# Fitting a minibinder to a cupin barrel

How does a small protein grip a site that is greasy in one place and polar right beside it? That was the problem posed by our target, a bacterial Cupin 2 conserved barrel domain protein. Its strands offered hydrophobic side chains, while its loops mixed aromatic rings with histidines and charged groups, which are costly to bury without a partner.

The target sequence was: MAFFYKKKEIKFEPHPKFEGVGFALLIDGKKDPRLSVSMLAIEPGVEIPIHIHETQADSIYVLEGKGEVYINGEWQEIDAGDYVLIPPGEKHGVRSTGSIPLKLFIVHTPPLF

The starting binder, 94 residues long, was: SQKEFEELVAEGIPVMRMVFEKIGPKPDAEVEAAGKELVIRVKAAFGDGPVNLEAIGADAIVAYEKLKKENPNLSPEEAGEKAFDITLDNAMPP

The two are predicted to dock like this:
Amino acid sequence: MAFFYKKKEIKFEPHPKFEGVGFALLIDGKKDPRLSVSMLAIEPGVEIPIHIHETQADSIYVLEGKGEVYINGEWQEIDAGDYVLIPPGEKHGVRSTGSIPLKLFIVHTPPLF
Amino acid sequence: SQKEFEELVAEGIPVMRMVFEKIGPKPDAEVEAAGKELVIRVKAAFGDGPVNLEAIGADAIVAYEKLKKENPNLSPEEAGEKAFDITLDNAMPP
Repeated sequence: MAFFYKKKEIKFEPHPKFEGVGFALLIDGKKDPRLSVSMLAIEPGVEIPIHIHETQADSIYVLEGKGEVYINGEWQEIDAGDYVLIPPGEKHGVRSTGSIPLKLFIVHTPPLF
Repeated sequence: SQKEFEELVAEGIPVMRMVFEKIGPKPDAEVEAAGKELVIRVKAAFGDGPVNLEAIGADAIVAYEKLKKENPNLSPEEAGEKAFDITLDNAMPP
């Protein structure tokens, strides 16, 4: 069964763990066992700390805003249109450094959610 | 709600059974208690946020294997406890 979401139907809720982070879950592992799809809206000045997903690859496309991503041992600048792939087991983090929220489109395979 | 909690416990039990098959089998009563404890810890950490208990279990097994390799003298119980601590600390970030 295909899932279709108009942009108006995509609602950001407060992230359950991180203050200043909006979270929208589109596809979870119950909808499709191969991936999860989510979006983040990270307020200016907010950071998601460096962490590791042991079994999921983290596929990230920057929709809007500016920030930095921790990859390959260092923080690197990102902005709208950039893409990052983080393999399982690799340290990564994200922080919003612009004047508008850093908005990300994210796929985990296998599902994180 | 109590109904939602019980549904999560029903999901957590088979996850913990799979985990114990990898790290050291436990009696059914201990598997059931561990499944409930997993759900309690997840609710305490993330409230009503979306969780994938199978993903948590799979990550915990990988964390366990790394801990045992790096620290061969850790007991399976100690390594299992540390693996879940690490996994829950890392859950929910993208």

Every structure and every effect on binding here was computed, not measured.

In the starting model, the binder's tail, Met92 to Pro94, reached into the barrel. Its third helix lay against target Glu54 and Thr55, and its loop residue Asn52 held target Phe113. A script chose the swaps, making each candidate from the best design so far, the current lead.

## 1. Gly49Leu and Asp89Glu

Predicted binding with Gly49Leu and Asp89Glu held about level. Binder Gly49, in a loop, had only grazed target Pro16, whereas leucine rested against target Pro16, Phe23 and Phe113. But binder Pro50 lost target Phe23, and binder Asn52 traded its hydrogen bond to target Phe113 for one to Leu112. Binder Glu89 kept the backbone hydrogen bond to target Lys17. Gains and losses may have cancelled, and the starting design remained the lead.

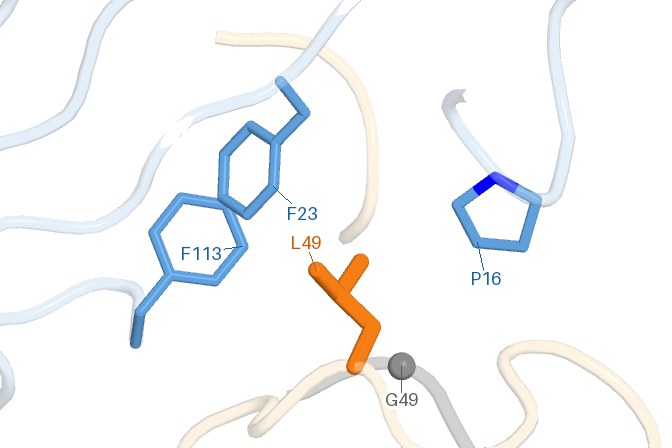
Gly49Leu beside target Pro16, Phe23 and Phe113, with the old side chain gray, the new one orange and target residues blue. In every panel, a dashed line is a polar contact in that particular model; the discussion ignores those that don't recur across predictions.

## 2. Ala55Arg

With the current lead as the baseline, Ala55Arg lowered predicted affinity. On the binder's third helix, alanine and arginine alike only skimmed target Gln56, Pro111 and Leu112. Nearby, binder Asp59 lost its contact with target Glu54 and its hydrogen bond to the Thr55 backbone, so the longer side chain may have unsettled the helix's fit.

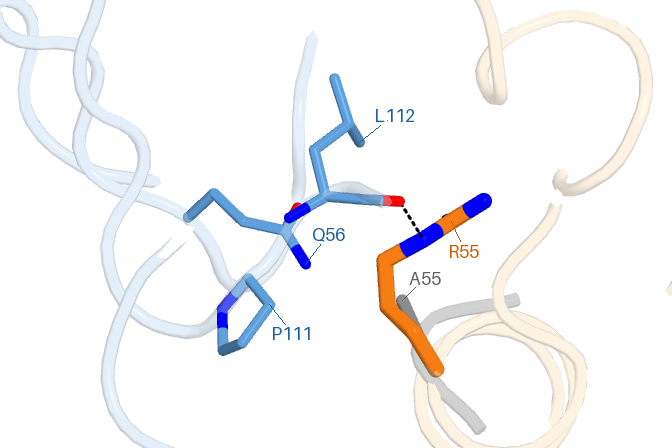
Ala55Arg with target Gln56, Pro111 and Leu112.

## 3. Met92Arg

For Met92Arg, modelled binding to the target was lower. The tail's methionine had nestled against target Pro16 and Phe113, and arginine lay against target Phe18 instead. Binder Pro94 picked up target Phe23 and Phe113, but a charged group was probably a poor substitute at this nonpolar patch.

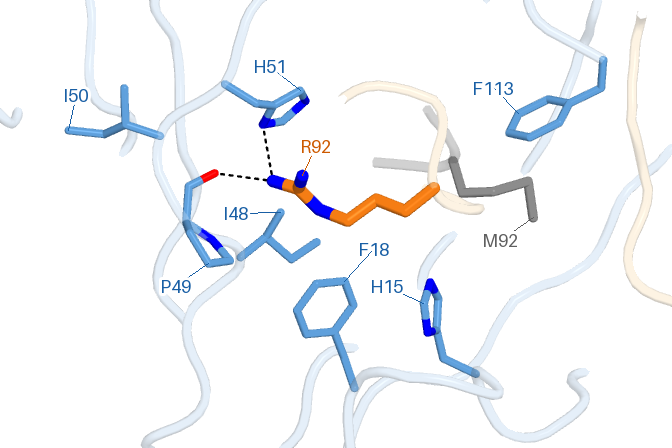
Met92Arg among target residues including His15, Phe18, His51 and Phe113.

## 4. Asn52Val and Asp89Glu

Computed binding with Asn52Val and Asp89Glu worsened sharply, and the binder could not be placed reliably. Its Asn52 had leaned on target Phe113 and hydrogen-bonded to that residue's backbone, a bond valine's side chain cannot make. Since Asp89Glu had been tolerated in the first candidate, suspicion fell on the valine, although it was never tried alone.

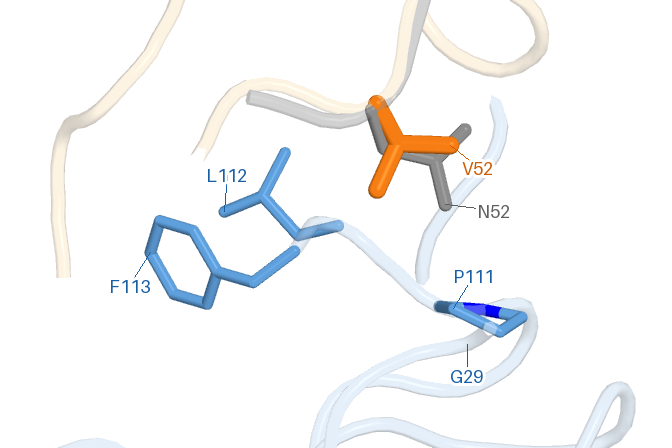
Asn52Val near target Gly29, Pro111, Leu112 and Phe113.

## 5. Ala55Leu and Lys66His

Against the current lead, Ala55Leu with Lys66His greatly lowered expected affinity. No trustworthy arrangement of the complex emerged. Both swaps sat on the third helix: leucine added bulk near target Leu112, while the shorter, mostly neutral histidine replaced a lysine that had formed a salt bridge with target Glu54. Either could have been responsible.

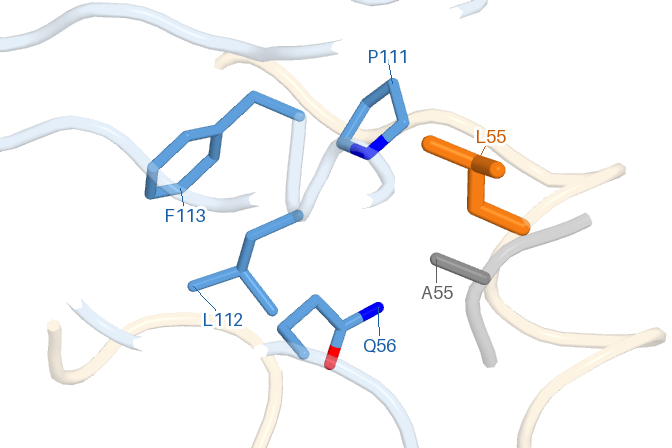
Ala55Leu beside target Gln56, Pro111, Leu112 and Phe113.

## 6. Leu8Lys and Asp59Asn

For Leu8Lys with Asp59Asn, predicted binding was higher, and both swaps entered the lead. Binder position 8, on the first helix, had no lasting target contact before or after. Binder Asn59 kept the hydrogen bonds to target Thr55 and added one to Gln56. Binder Ala63 settled against target Glu54, while binder Lys66 lost its salt bridge there.

Why might an amide help? It can donate hydrogen bonds, and it removed a negative charge beside target Glu54. That was a plausible explanation, though the pairing left the credit shared.

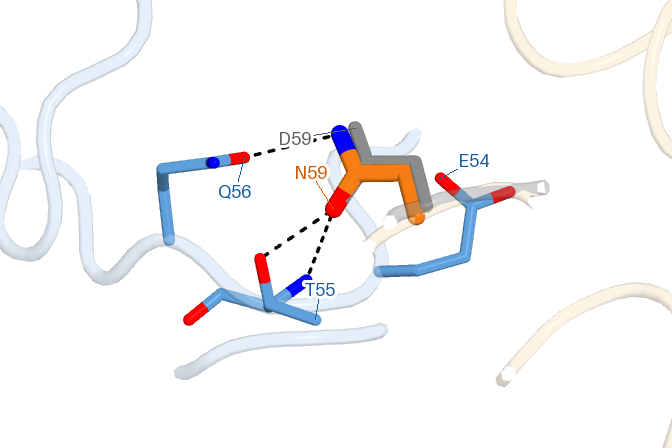
Asp59Asn with target Glu54, Thr55 and Gln56.

## 7. Ala91Leu and Met92Gln

Modelled binding with Ala91Leu and Met92Gln worsened greatly. Binder Leu91 made only glancing contact with target Leu112. Binder Gln92 left methionine's place against target His15, Pro16 and Phe113 for Lys17 and Phe18, hydrogen-bonding to the lysine. Binder Pro93 and Pro94 lost backbone hydrogen bonds to target His53 and His51, respectively, suggesting that the tail had shifted.

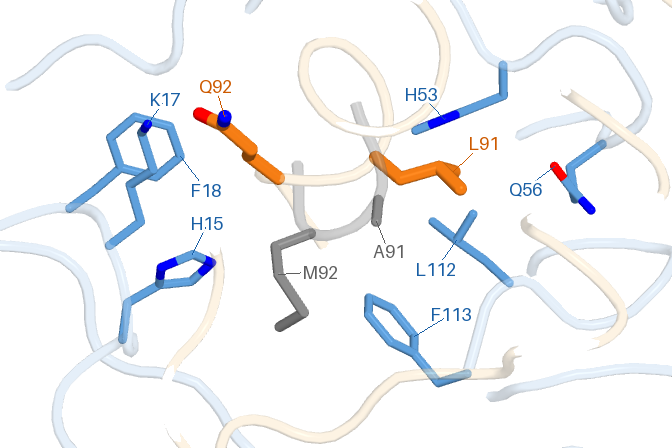
Met92Gln and Ala91Leu among target residues including His15, Lys17, Phe18, Leu112 and Phe113.

## 8. Pro93Ala

Relative to the current lead, Pro93Ala raised computed affinity, and it was carried forward. Alanine preserved proline's contacts with target Phe18 and His51 and its backbone hydrogen bond to target His53. Binder Phe46 now met target Lys17, and the backbone of binder Met92 bonded to target His15, although binder Pro94 lost target Ile106. Removing the proline ring may have let the tail settle more comfortably.

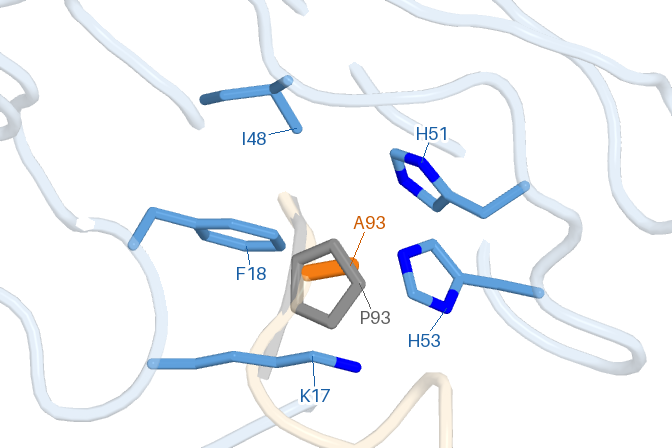
Pro93Ala beside target Lys17, Phe18, Ile48, His51 and His53.

## 9. Pro94Leu

For Pro94Leu, predicted binding was far lower. The binder's terminal proline had sat against target Leu40 and Ile48, its backbone hydrogen-bonded to target His51, His53 and His92. Leucine would seem suited to such hydrophobic neighbours, but the binder's placement became uncertain, leaving no contacts to explain the result.

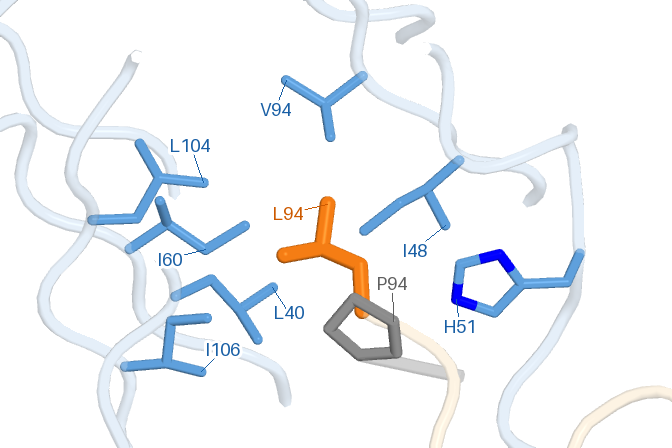
Pro94Leu among target residues including Leu40, Ile48, Ile60 and Ile106.

## 10. Val62Tyr and Asp89Glu

Binding with Val62Tyr and Asp89Glu was predicted to worsen. On the third helix, tyrosine touched target Glu54 and Thr55 just as valine had. On the fourth, glutamate retained aspartate's salt bridge and backbone hydrogen bond to target Lys17. The contacts did not explain the decline.

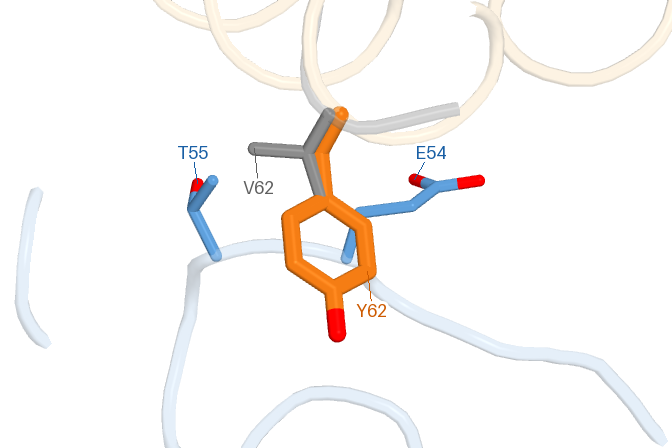
Val62Tyr with target Glu54 and Thr55.

## 11. Ala55Leu and Ala93Gly

With the current lead as the baseline, Ala55Leu and Ala93Gly cut modelled affinity steeply and left no dependable complex. Binder Ala55 had rested on target Leu112, and binder Ala93 on target Phe18 and His51. Leucine may have crowded the first site, while glycine removed a methyl group from the second and probably loosened the tail.

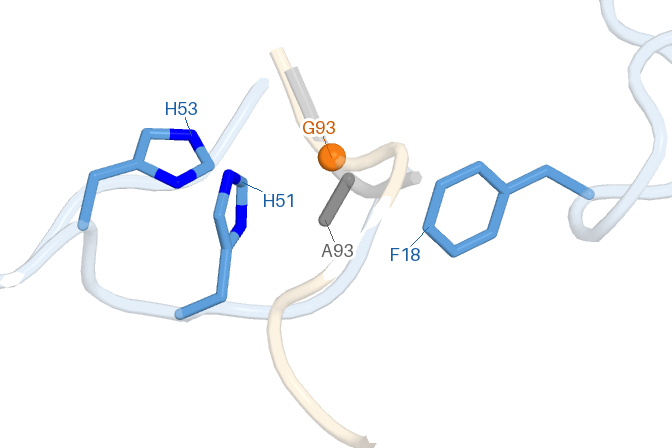
Ala93Gly near target Phe18, His51 and His53.

## 12. Asn59Gln and Asn90Leu

For Asn59Gln with Asn90Leu, expected binding was much lower. Glutamine, one carbon longer, still bonded to target Gln56 but lost the hydrogen bonds to target Thr55. On the fourth helix, leucine touched target His51 but gave up asparagine's bond to the backbone of target Ile52. Binder Lys66 regained its salt bridge with target Glu54, apparently too little compensation.

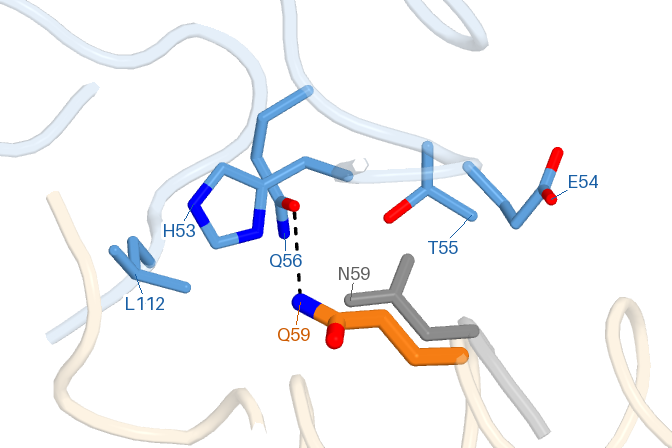
Asn59Gln with target His53, Glu54, Thr55, Gln56 and Leu112.

## 13. Asn59His and Val62Leu

Computed binding with Asn59His and Val62Leu fell a long way. Histidine lay against target His53 and Glu54 and bonded to the latter's backbone, abandoning the bonds to target Thr55 and Gln56. Leucine kept valine's partners, but binder Phe46, Ala55 and Ala63 all lost packing contacts. The ring seemed the likelier cause, though neither swap was isolated.

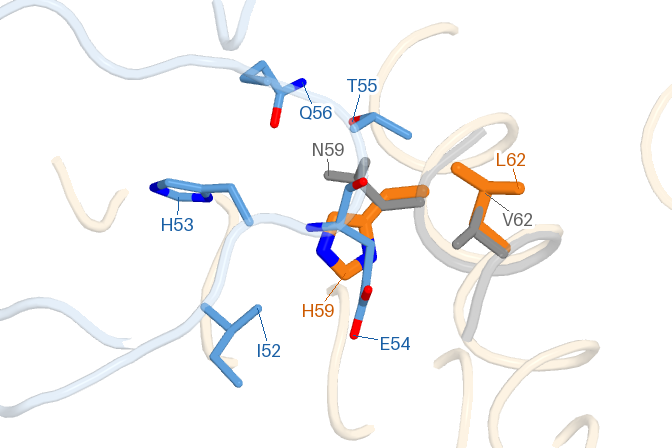
Asn59His and Val62Leu along target residues Ile52 to Gln56.

## 14. Ala91Leu

Compared with the current lead, Ala91Leu alone sharply lowered predicted affinity. Alanine had only brushed target Leu112 and Phe113, and leucine added just a faint contact with target His53. Meanwhile, target Lys17 lost its contact with binder Phe46 and its salt bridge to binder Asp89, and binder Met92 slipped off target Phe23. Bulk here appeared to disturb its neighbours.

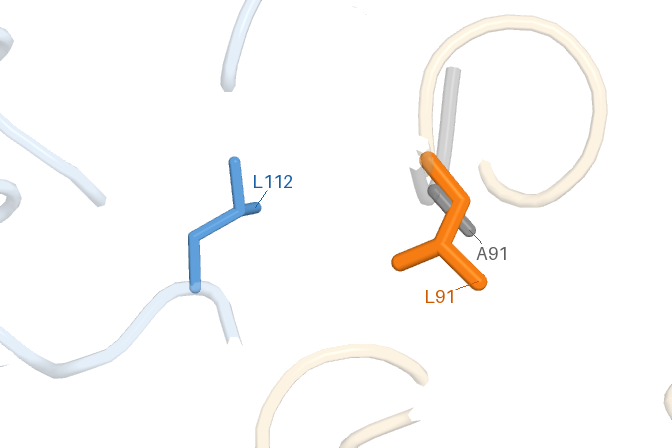
Ala91Leu beside target Leu112.

## 15. Val62Tyr and Asp89Tyr

For Val62Tyr with Asp89Tyr, modelled binding was lower. Binder Tyr62 again found no partners beyond target Glu54 and Thr55. Binder Tyr89 kept the backbone bond to target Lys17 but, being uncharged, lost the salt bridge. That may have mattered, yet candidate 10 declined with the bridge intact, so the shared Val62Tyr was also suspect.

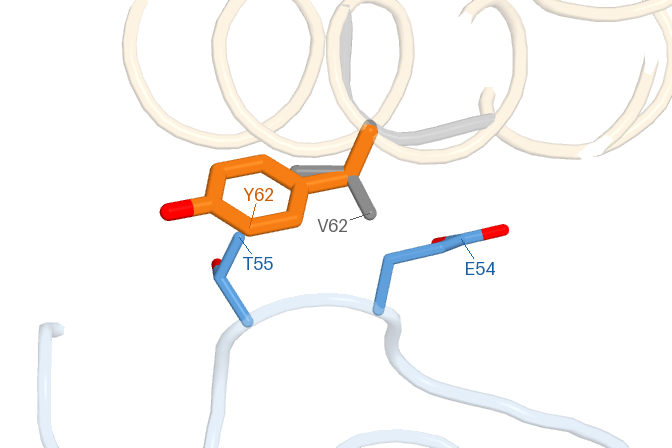
Val62Tyr next to target Glu54 and Thr55.

## 16. Thr87Tyr

Predicted binding with Thr87Tyr worsened severely. From the fourth helix, threonine had scarcely reached target Glu54, whereas tyrosine pressed against it and formed a hydrogen bond. Binder Lys66 also paired with that glutamate, while binder Asn59 and Ala63 lost their packing against it. The new contacts perhaps came at the expense of the third helix's fit.

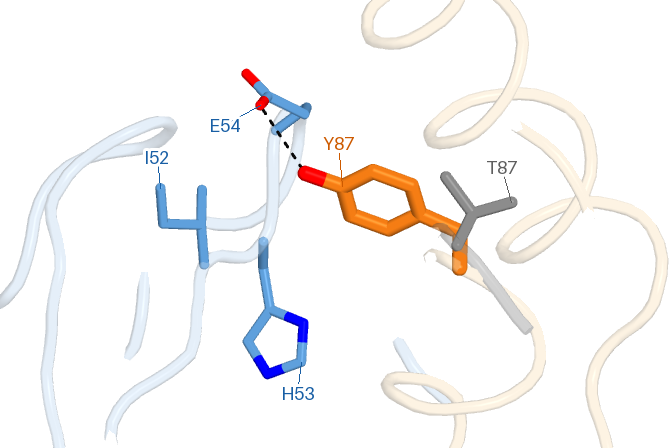
Thr87Tyr with target Ile52, His53 and Glu54.

## 17. Gly49Ala and Pro94Leu

Against the current lead, Gly49Ala with Pro94Leu raised computed affinity, and both were kept. Binder Ala49 made firmer contact with target Pro16. Binder Leu94 left target Leu40 but met target Ile48, Ile60, His92, Val94 and Ile106, preserving its backbone bonds to the histidines. Binder Asn90 gained contact with target His51, while binder Met92 lost its packing against target His15 and binder Ala93 its bond to target His53.

Remember that Pro94Leu alone had fared very badly on this same lead. Alanine may have steadied its loop enough for leucine to fill the barrel, but Gly49Ala was never tried alone, so the gain belonged to the pair.

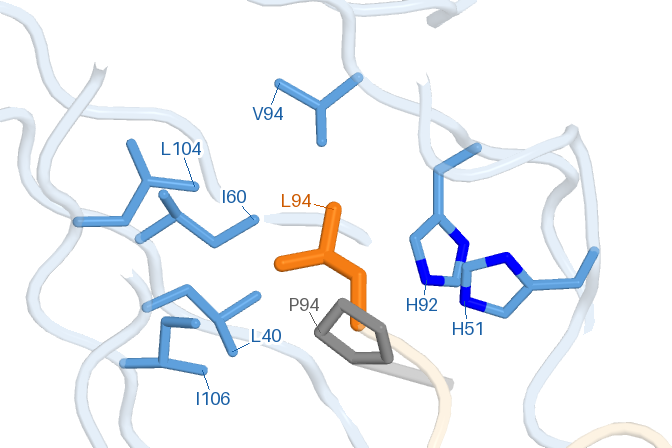
Pro94Leu among target residues including His51, Ile60, His92, Val94 and Ile106.

## 18. Asn52Leu and Ala93Gln

For Asn52Leu with Ala93Gln, expected binding was far lower, with no credible placement of the binder. Leucine could not supply asparagine's side-chain hydrogen bond to target Phe113, and glutamine put a long polar group where a methyl had met target Phe18 and His51. Either change might have unseated the binder.

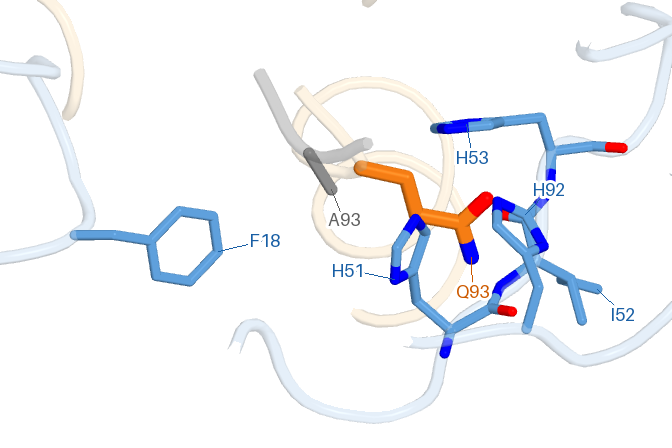
Ala93Gln, laid onto the earlier design's pose, with target Phe18, His51, Ile52, His53 and His92.

## What this target wanted

The best design overall was candidate 17, carrying Leu8Lys, Gly49Ala, Asp59Asn, Pro93Ala and Pro94Leu. Its predicted binding was far better than the starting design's, and its interface was modelled with confidence.

Its sequence was: SQKEFEEKVAEGIPVMRMVFEKIGPKPDAEVEAAGKELVIRVKAAFGDAPVNLEAIGANAIVAYEKLKKENPNLSPEEAGEKAFDITLDNAMAL

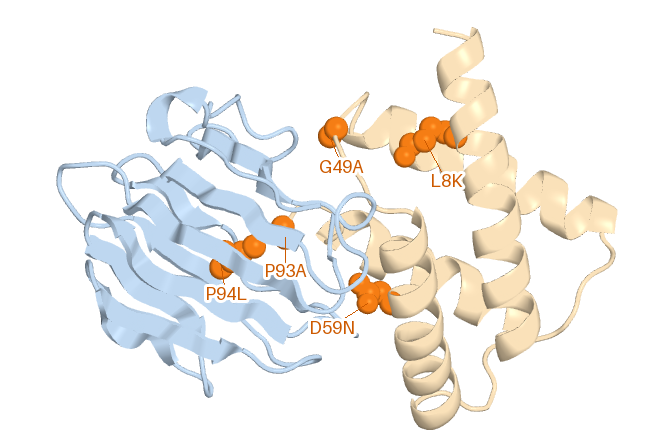
The final complex, with the target pale blue, the binder pale orange and side chains that differ from the start as orange spheres.

So what should we take away? The predictions favored a nonpolar binder tail whose backbone could bond to the target's histidines. That meant Met92 against target Pro16, Phe23 and Phe113, a small Ala93 against target Phe18 and His51, and Leu94 inside the barrel, the last only when accompanied by binder Ala49.

Around the rim, they favored short polar side chains on the binder: Asn52 for the backbone of target Phe113, Asn59 for target Thr55 and Gln56, Asn90 for the backbone of target Ile52, and Asp89 for target Lys17. These preferences came from paired swaps and were therefore less certain.

They disfavored arginine or glutamine at binder position 92 and added bulk at binder positions 55, 87, 91 and probably 62. On this target, a new contact was seldom predicted to pay when it displaced the ones already seating the tail and the third helix.